Substitutions in a nanobody against a YokE-like PH domain

The target is a YokE-like PH domain-containing protein from Chloroflexota: MATSFAETLDQVIVLFQAAFSHPVILRREERPQVAILEMSGDYGLCQVHLREIWRADGSRKYAYYVLNQSNIIVGFDNAADPRALRLKYGKDFVLHRLELIPHYHTEDKSTIELTQEMDCAAFIAWLKNNLPYVSNSGE

The starting nanobody, numbered sequentially like the target, is: QVQLQESGGGLVQPGGSLRLSCAASGDISKFLLTGWYRQSPGKQRELVATIFSSGNTKHVYSVKGRFTISRENAKNAWYLQMNSLKPEDTGVYYCHALPRPLEGSWGQGTQVTVSS

Computed backbone of the complex, before any changes:
Amino acid sequence: MATSFAETLDQVIVLFQAAFSHPVILRREERPQVAILEMSGDYGLCQVHLREIWRADGSRKYAYYVLNQSNIIVGFDNAADPRALRLKYGKDFVLHRLELIPHYHTEDKSTIELTQEMDCAAFIAWLKNNLPYVSNSGE
Amino acid sequence: QVQLQESGGGLVQPGGSLRLSCAASGDISKFLLTGWYRQSPGKQRELVATIFSSGNTKHVYSVKGRFTISRENAKNAWYLQMNSLKPEDTGVYYCHALPRPLEGSWGQGTQVTVSS
């Protein structure tokens, strides 16, 4: 798999840097079996945080957070959350307890719902559609 | 889908004040955020102020110190108190809410005109 992790992470970095103000690479690691990226930035009156973990087996774990003053307003991730698994599988959710499952949640997880799988581009599109903000010169 | 309706717009002289209200058709207590946008002629709709689910408020730099956003959950309403109005504040003001991530809602808008 020539340059696949490096190219993938570079593409996400470019998208993030174009979409958000004051982008910061908090973590970038590349190993034969795993790649990890964490970034933060500003969007309008919110902060955003991204985490991507790519594994050689083709699985991808992600988290995209919209924040205000360290409070999570909404988080989109695919962690194997038992509450999200129960929404999908009902009583059978224990048979799937390690399955990555796309969902969103609030800070205290008082609201949790299934979503489609997201990537960085989809998260940016979601922001522009639901929290429109035009980054002009000087912002 | 929640429905939003603005009121309180009008014509005012520079330096004057207006208070905008947004009434929601349902319970706003668990909305992810509520806020105000505005659109001047020939420009894109721009963010003005937001109240987050935590109760924290933020305003864009151009209105800090002049505008104050507030919310009354018991009345399913939020407000924008606009003081020291300037001609550049002229535009259509829209209330906005994000009750859930996929259910963003907009009001129809109320005109604010600041001119002599």
């Amino acid at each position: 798999m020539a340059t696949s992790f490096a190219e993938t992470l570079d593409q996400v970095i470019v998208l993030f840097q174009a979409a958000f103000s004051h982008p910061v690479i908090l973590r970038r690691e590349e190993r034969p079996q795993v790649a990890i990226l964490e970034m933060s930035g500003d969007y309008g009156l919110c902060q955003v945080h991204l985490r991507e973990i790519w594994r050689a087996d083709g699985s991808r774990k992600y988290a995209y957070y919209v924040l205000n003053q360290s409070n999570i307003i909404v988080g989109f991730d695919n962690a194997a959350d038992p509450r999200a698994l129960r929404l999908k599988y009902g009583k059978d959710f224990v048979l799937h307890r390690l399955e990555l499952i796309p969902h969103y949640h609030t800070e205290d997880k008082s609201t949790i719902e299934l979503t489609q799988e997201m990537d960085c581009a989809a998260f940016i599109a979601w922001l522009k559609n639901n929290l429109p903000y035009v980054s002009n010169s000087g912002e | 889908q929640v429905q939003l309706q603005e009121s309180g717009g009008g014509l005012v002289q520079p330096g004057g004040s207006l208070r905008l209200s947004c009434a929601a058709s349902g319970d706003i207590s668990k909305f992810l955020l509520t806020g105000w946008y505005r659109q001047s002629p020939g420009k894109q709709r721009e963010l003005v102020a937001t109240i987050f689910s935590s109760g924290n408020t933020k305003h864009v730099y151009s209105v800090k110190g002049r505008f104050t956003i507030s919310r009354e959950n018991a009345k399913n309403a939020w407000y924008l108190q606009m003081n020291s109005l300037k001609p550049e504040d002229t535009g259509v003001y829209y209330c906005h809410a994000l009750p859930r991530p996929l259910e963003g809602s907009w009001g129809q808008g109320t005109q604010v005109t600041v001119s002599s």

All structures and changes in binding described here are computationally predicted, not measured.

The first round makes R100L in CDR3, and the calculation favors it. The arginine forms a salt bridge with target E113, whereas leucine lies against target Y104 and T111. Nearby, binder L102 gains target V74 and F76 and binder L32 gains I73, while binder L98 and P101 give up some packing. Nonpolar contact may be worth more here than the charge pair. R100L enters the parent sequence.

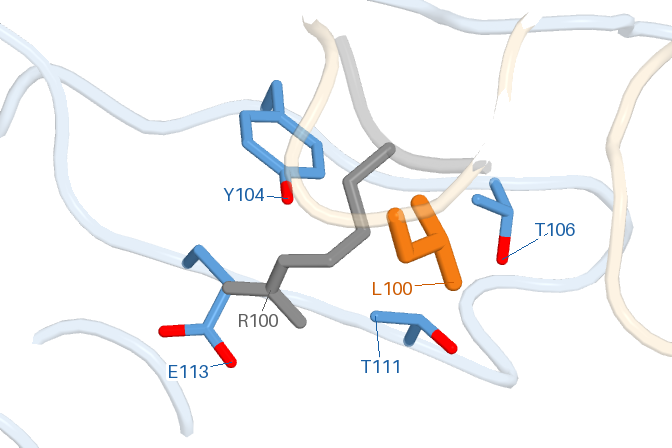
R100L beside target Y104, T111 and E113, with the old side chain gray, the new one orange and target residues blue. These views use one predicted model apiece and draw its polar contacts as dashes; the text goes by what most predictions agree on, which may be fewer bonds.

Next comes H96S in CDR3, which is strongly disfavored. Histidine hydrogen-bonds to the backbone of target N130, and with serine the nanobody cannot be placed reliably on the target. Serine can form hydrogen bonds too, but is probably too short to reach this partner.

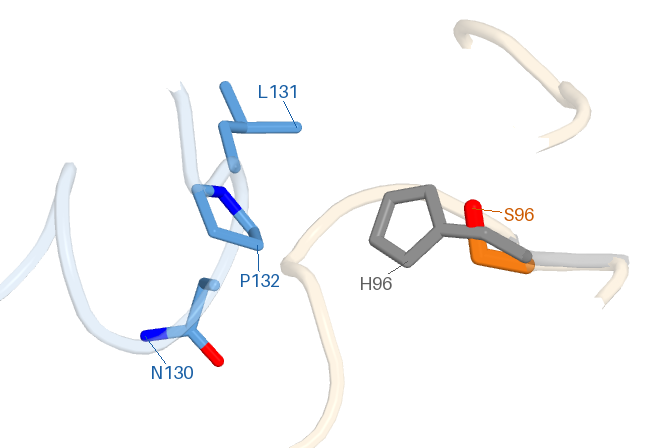
H96S laid onto the earlier pose, near target N130, L131 and P132.

The calculation disfavors F52Y, the CDR2 substitution of round three. Phenylalanine rests against target C46, N68 and I73. Tyrosine keeps these contacts and adds a hydrogen bond to the backbone of target L45, so the contacts alone do not explain the loss. Perhaps stripping water from the hydroxyl costs more than the bond returns.

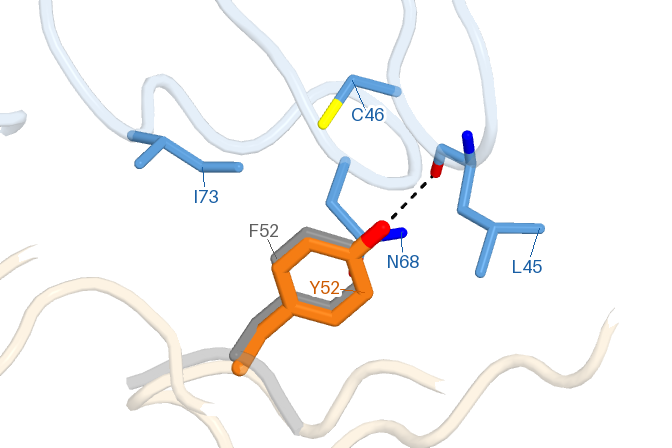
F52Y among target L45, C46, N68 and I73.

Round four, T50L in CDR2, leaves the prediction about level. Threonine only grazes target L45, and leucine packs against it, but binder L102 loses its backbone hydrogen bond to target W126. The added bulk brings no evident net benefit, and T50 stays.

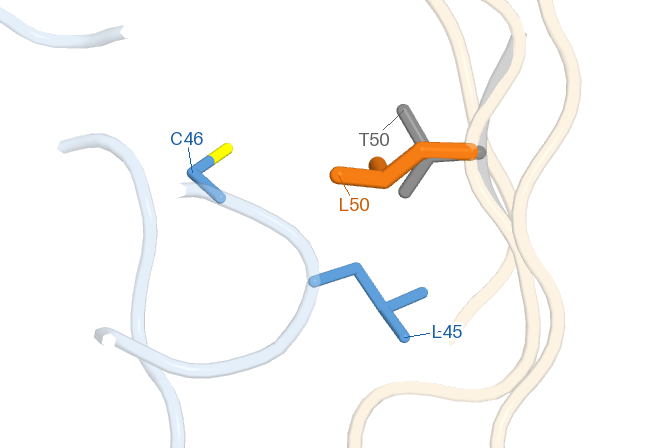
T50L beside target L45 and C46.

In round five, the CDR3 set L98F/L100T/L102Y/E103I is heavily disfavored. In the parent sequence, L98 touches target W126 and L131, L100 touches Y104 and T111, and L102 sits among V74, F76, Y104 and W126, while E103 hardly reaches N130. The variant yields no trustworthy complex. Aromatic rings may crowd the space that the leucines fill, but no single substitution can be blamed.

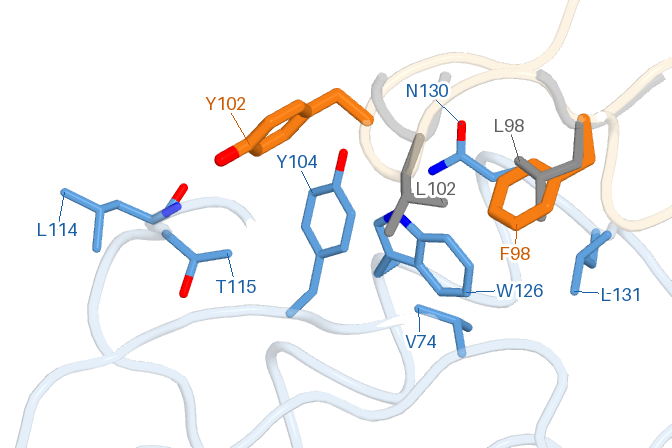
L102Y and L98F laid onto the earlier pose, near target V74, Y104, W126 and L131.

E103M, in round six, is neither favored nor disfavored. Both glutamate and methionine merely brush target N130, which suggests that the charge at this position contributes little to the interface. The substitution is not kept.

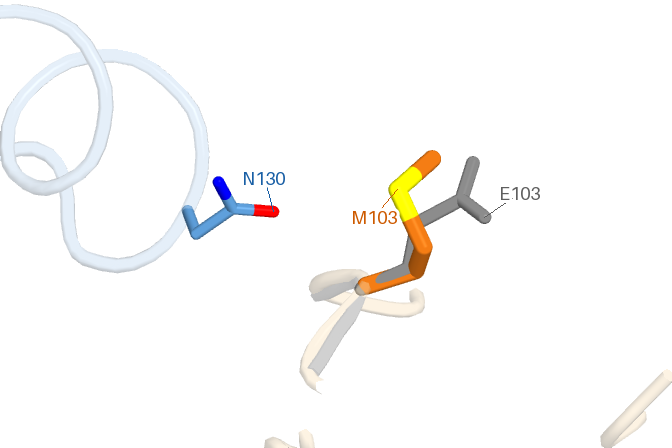
E103M next to target N130.

Round seven tries H96V, and the calculation disfavors it by a wide margin. The valine side chain cannot replace the histidine's hydrogen bond to the target N130 backbone, and no dependable binding geometry emerges. With a small polar and a branched nonpolar residue both faring badly, this position seems to need reach and hydrogen bonding together.

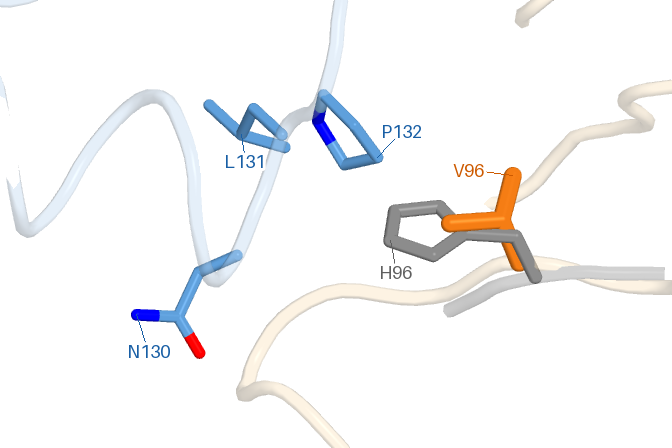
H96V laid onto the earlier pose, with target N130, L131 and P132.

S54D/N56M/L98Q/L100T, spanning CDR2 and CDR3, is strongly disfavored in round eight. Binder S54 only skims target N68 and N71, but N56 hydrogen-bonds to target N68 and Q69, and L98 and L100 supply nonpolar packing. The variant's placement is too uncertain to read new contacts. Removing a polar partner while making the packing residues polar plausibly hurts, though these effects cannot be separated.

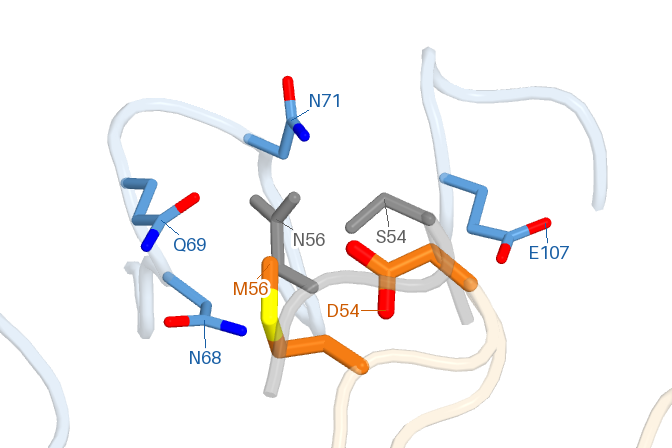
N56M and S54D near target N68, Q69 and N71.

Round nine makes N56D in CDR2, which is favored by the calculation. Asparagine hydrogen-bonds to target N68 and Q69, while aspartate keeps only the bond to N68, and binder L102 loses its backbone bond to target W126. These losses do not account for a gain, although a charged carboxylate may accept a stronger hydrogen bond than a neutral amide. N56D joins R100L in the parent sequence.

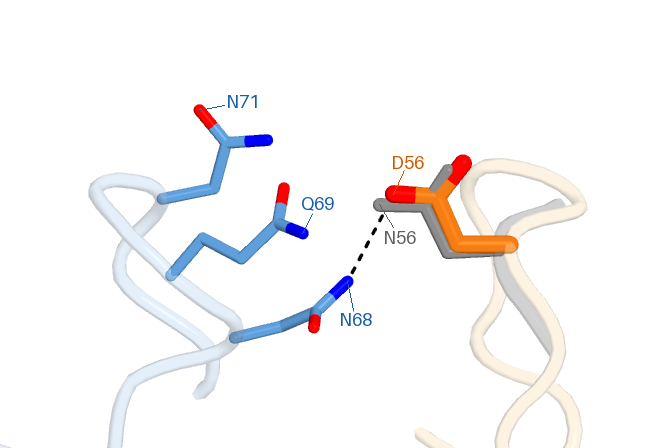
N56D beside target N68, Q69 and N71.

F52L follows in round ten and is sharply disfavored. Leucine still meets target N68 and I73 but loses the ring's contact with C46. Binder L32 also trades target I73 for T106, and framework L47 loses target G44. Taken with F52Y, this suggests that the site prefers a broad, flat ring without a polar tip.

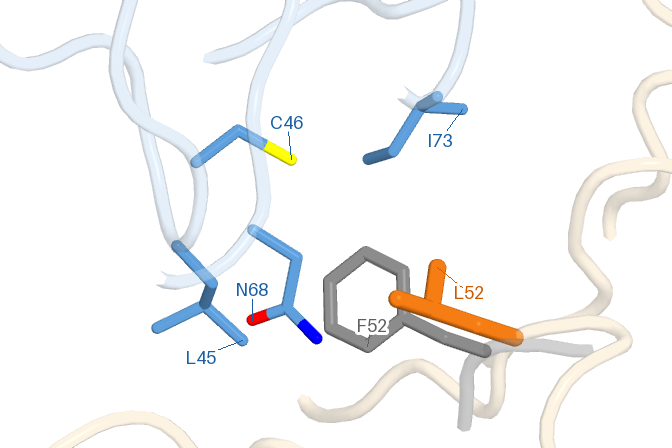
F52L with target L45, C46, N68 and I73.

The calculation disfavors L98M in round eleven. Methionine keeps leucine's packing against target W126 and L131 and adds N130. Other contacts are reshuffled: binder F52 gains target L45 and binder P101 gains V74, while L32 moves from target I73 to T106, L47 loses target G44 and L100 loses target T111. The longer, more flexible chain may disturb the surrounding fit even as it reaches a new neighbor.

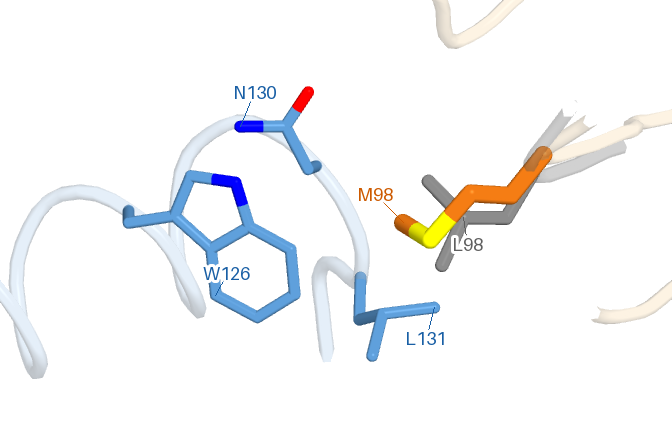
L98M against target W126, N130 and L131.

Round twelve combines T50N/L98M/L100Y/G104H, and the set is heavily disfavored. In the current parent sequence, T50 grazes target L45, L98 meets W126 and L131, L100 lies on T106 and T111, and the backbone of binder G104 hydrogen-bonds to target N130. No reliable complex is found for the variant. L98M is already unfavorable alone, and the new rings may add crowding, but their share is unknown.

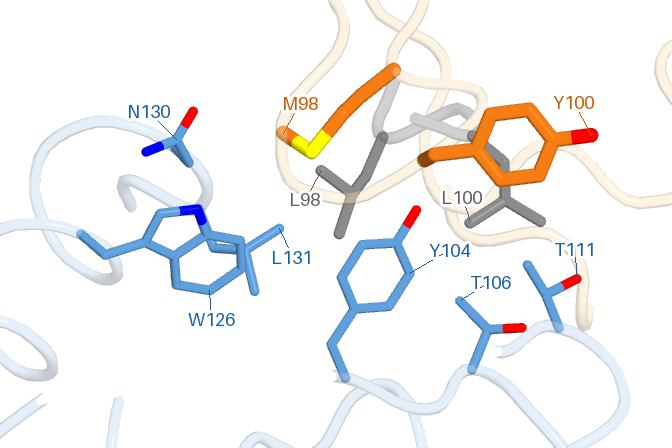
L98M and L100Y near target Y104, T111, W126 and L131.

Round thirteen makes T50R/L98Y/L102V/E103I, which the calculation strongly disfavors. Binder T50 and E103 make only marginal contact, whereas L98 and L102 together cover target V74, F76, Y104, W126 and L131. The variant has no convincing placement. Enlarging one leucine and shortening the other may spoil their fit, and arginine would bring a charge near nonpolar target L45, but neither idea is tested separately.

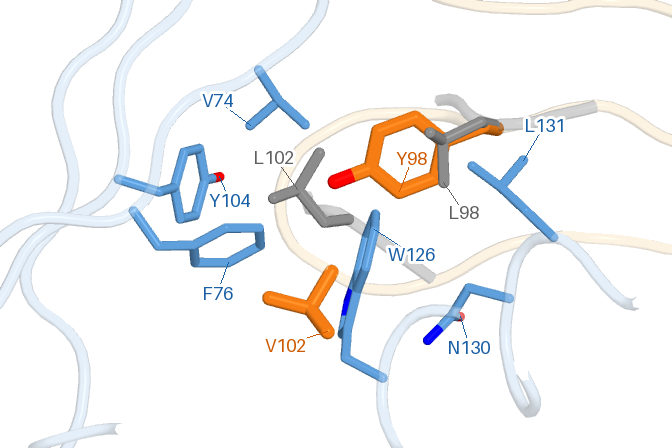
L102V and L98Y laid onto the earlier pose, among target V74, F76, W126 and L131.

L100K/P101T/E103K/G104S, in round fourteen, is favored by the calculation. Where L100 packs against target T106 and T111, lysine keeps T111, hydrogen-bonds to target S110, and bonds through its own backbone to target Y104. Binder S104 retains glycine's backbone bond to target N130, and adds packing and a hydrogen bond to that residue's backbone. Positions 101 and 103 remain peripheral, and binder L102 regains its backbone bond to target W126. The added hydrogen bonds are a plausible cause, but the credit belongs to the set, and all four substitutions enter the parent sequence.

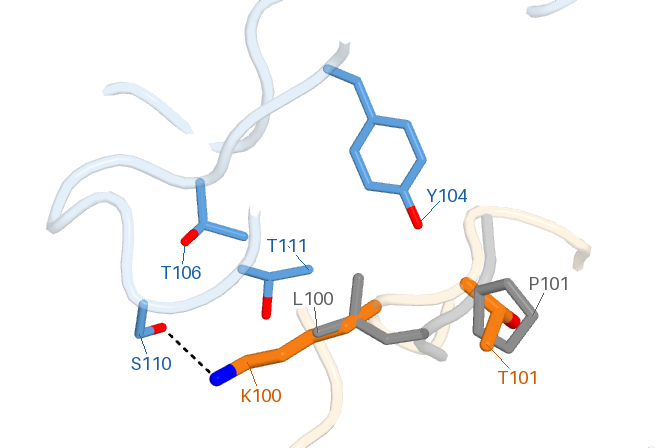
L100K and P101T beside target Y104, T106, S110 and T111.

Round fifteen makes L33Y/T50M/F52Q/K58I in CDR1 and CDR2, and the calculation disfavors it. The nanobody shifts on the target. Y33 exchanges leucine's contact with target L131 for packing on I73 and a hydrogen bond to its backbone, while M50 makes only glancing contact. Q52 loses the ring's packing on target C46, N68 and I73. I58 touches target N68 but lacks lysine's hydrogen bond to it and its contact with L45, and binder D56 loses its bond to N68 too. A loosened CDR2 is a likely explanation, and the parent sequence is unchanged.

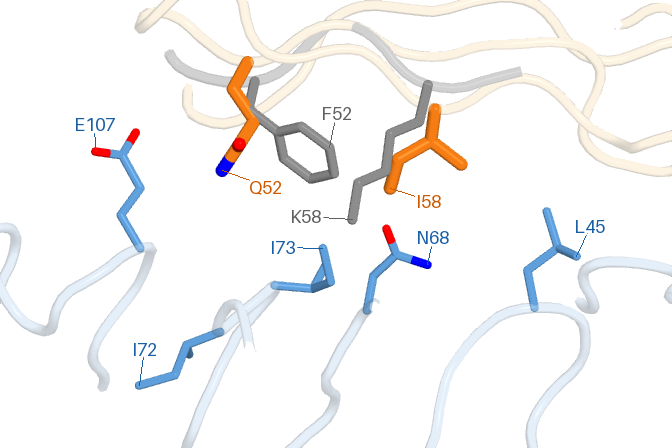
K58I and F52Q, with the old binder laid onto the new pose, near target L45, N68, I72 and I73.

The best design overall carries N56D/R100K/P101T/E103K/G104S. The calculation strongly favors it over the start and models its interface with confidence. Its sequence is: QVQLQESGGGLVQPGGSLRLSCAASGDISKFLLTGWYRQSPGKQRELVATIFSSGDTKHVYSVKGRFTISRENAKNAWYLQMNSLKPEDTGVYYCHALPKTLKSSWGQGTQVTVSS

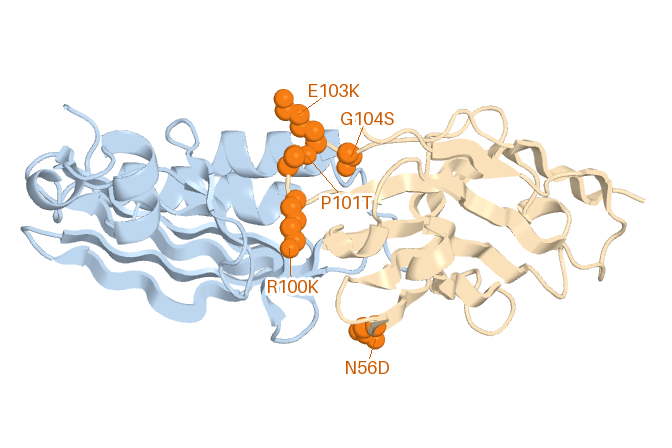
The final complex, with the target pale blue, the binder pale orange and side chains that differ from the start as orange spheres.

The predictions favor a binder that covers this target's nonpolar patches and hydrogen-bonds along their edges. In CDR3, that means histidine at 96 to reach the target N130 backbone, and leucines at 98 and 102 around target W126, although 102 is never varied alone. At 100, leucine is preferred to arginine, and lysine does well in a set with serine at 104. Both favored residues at 100 pack against target T111.

In CDR2, the predictions favor phenylalanine at 52 and aspartate at 56, which joins binder K58 in hydrogen bonding to target N68. Binder L32 and L33 add packing on target I73 and L131. The framework also takes part, though it goes untested: Y37 and W106 meet target P132, and L47 and V60 meet target L45.

Single substitutions at binder positions 50 and 103 make little computed difference. The changes to avoid are a smaller residue at 96, loss of the ring or addition of a hydroxyl at 52, and replacement of L98, which is disfavored in every variant tried, alone or in combination.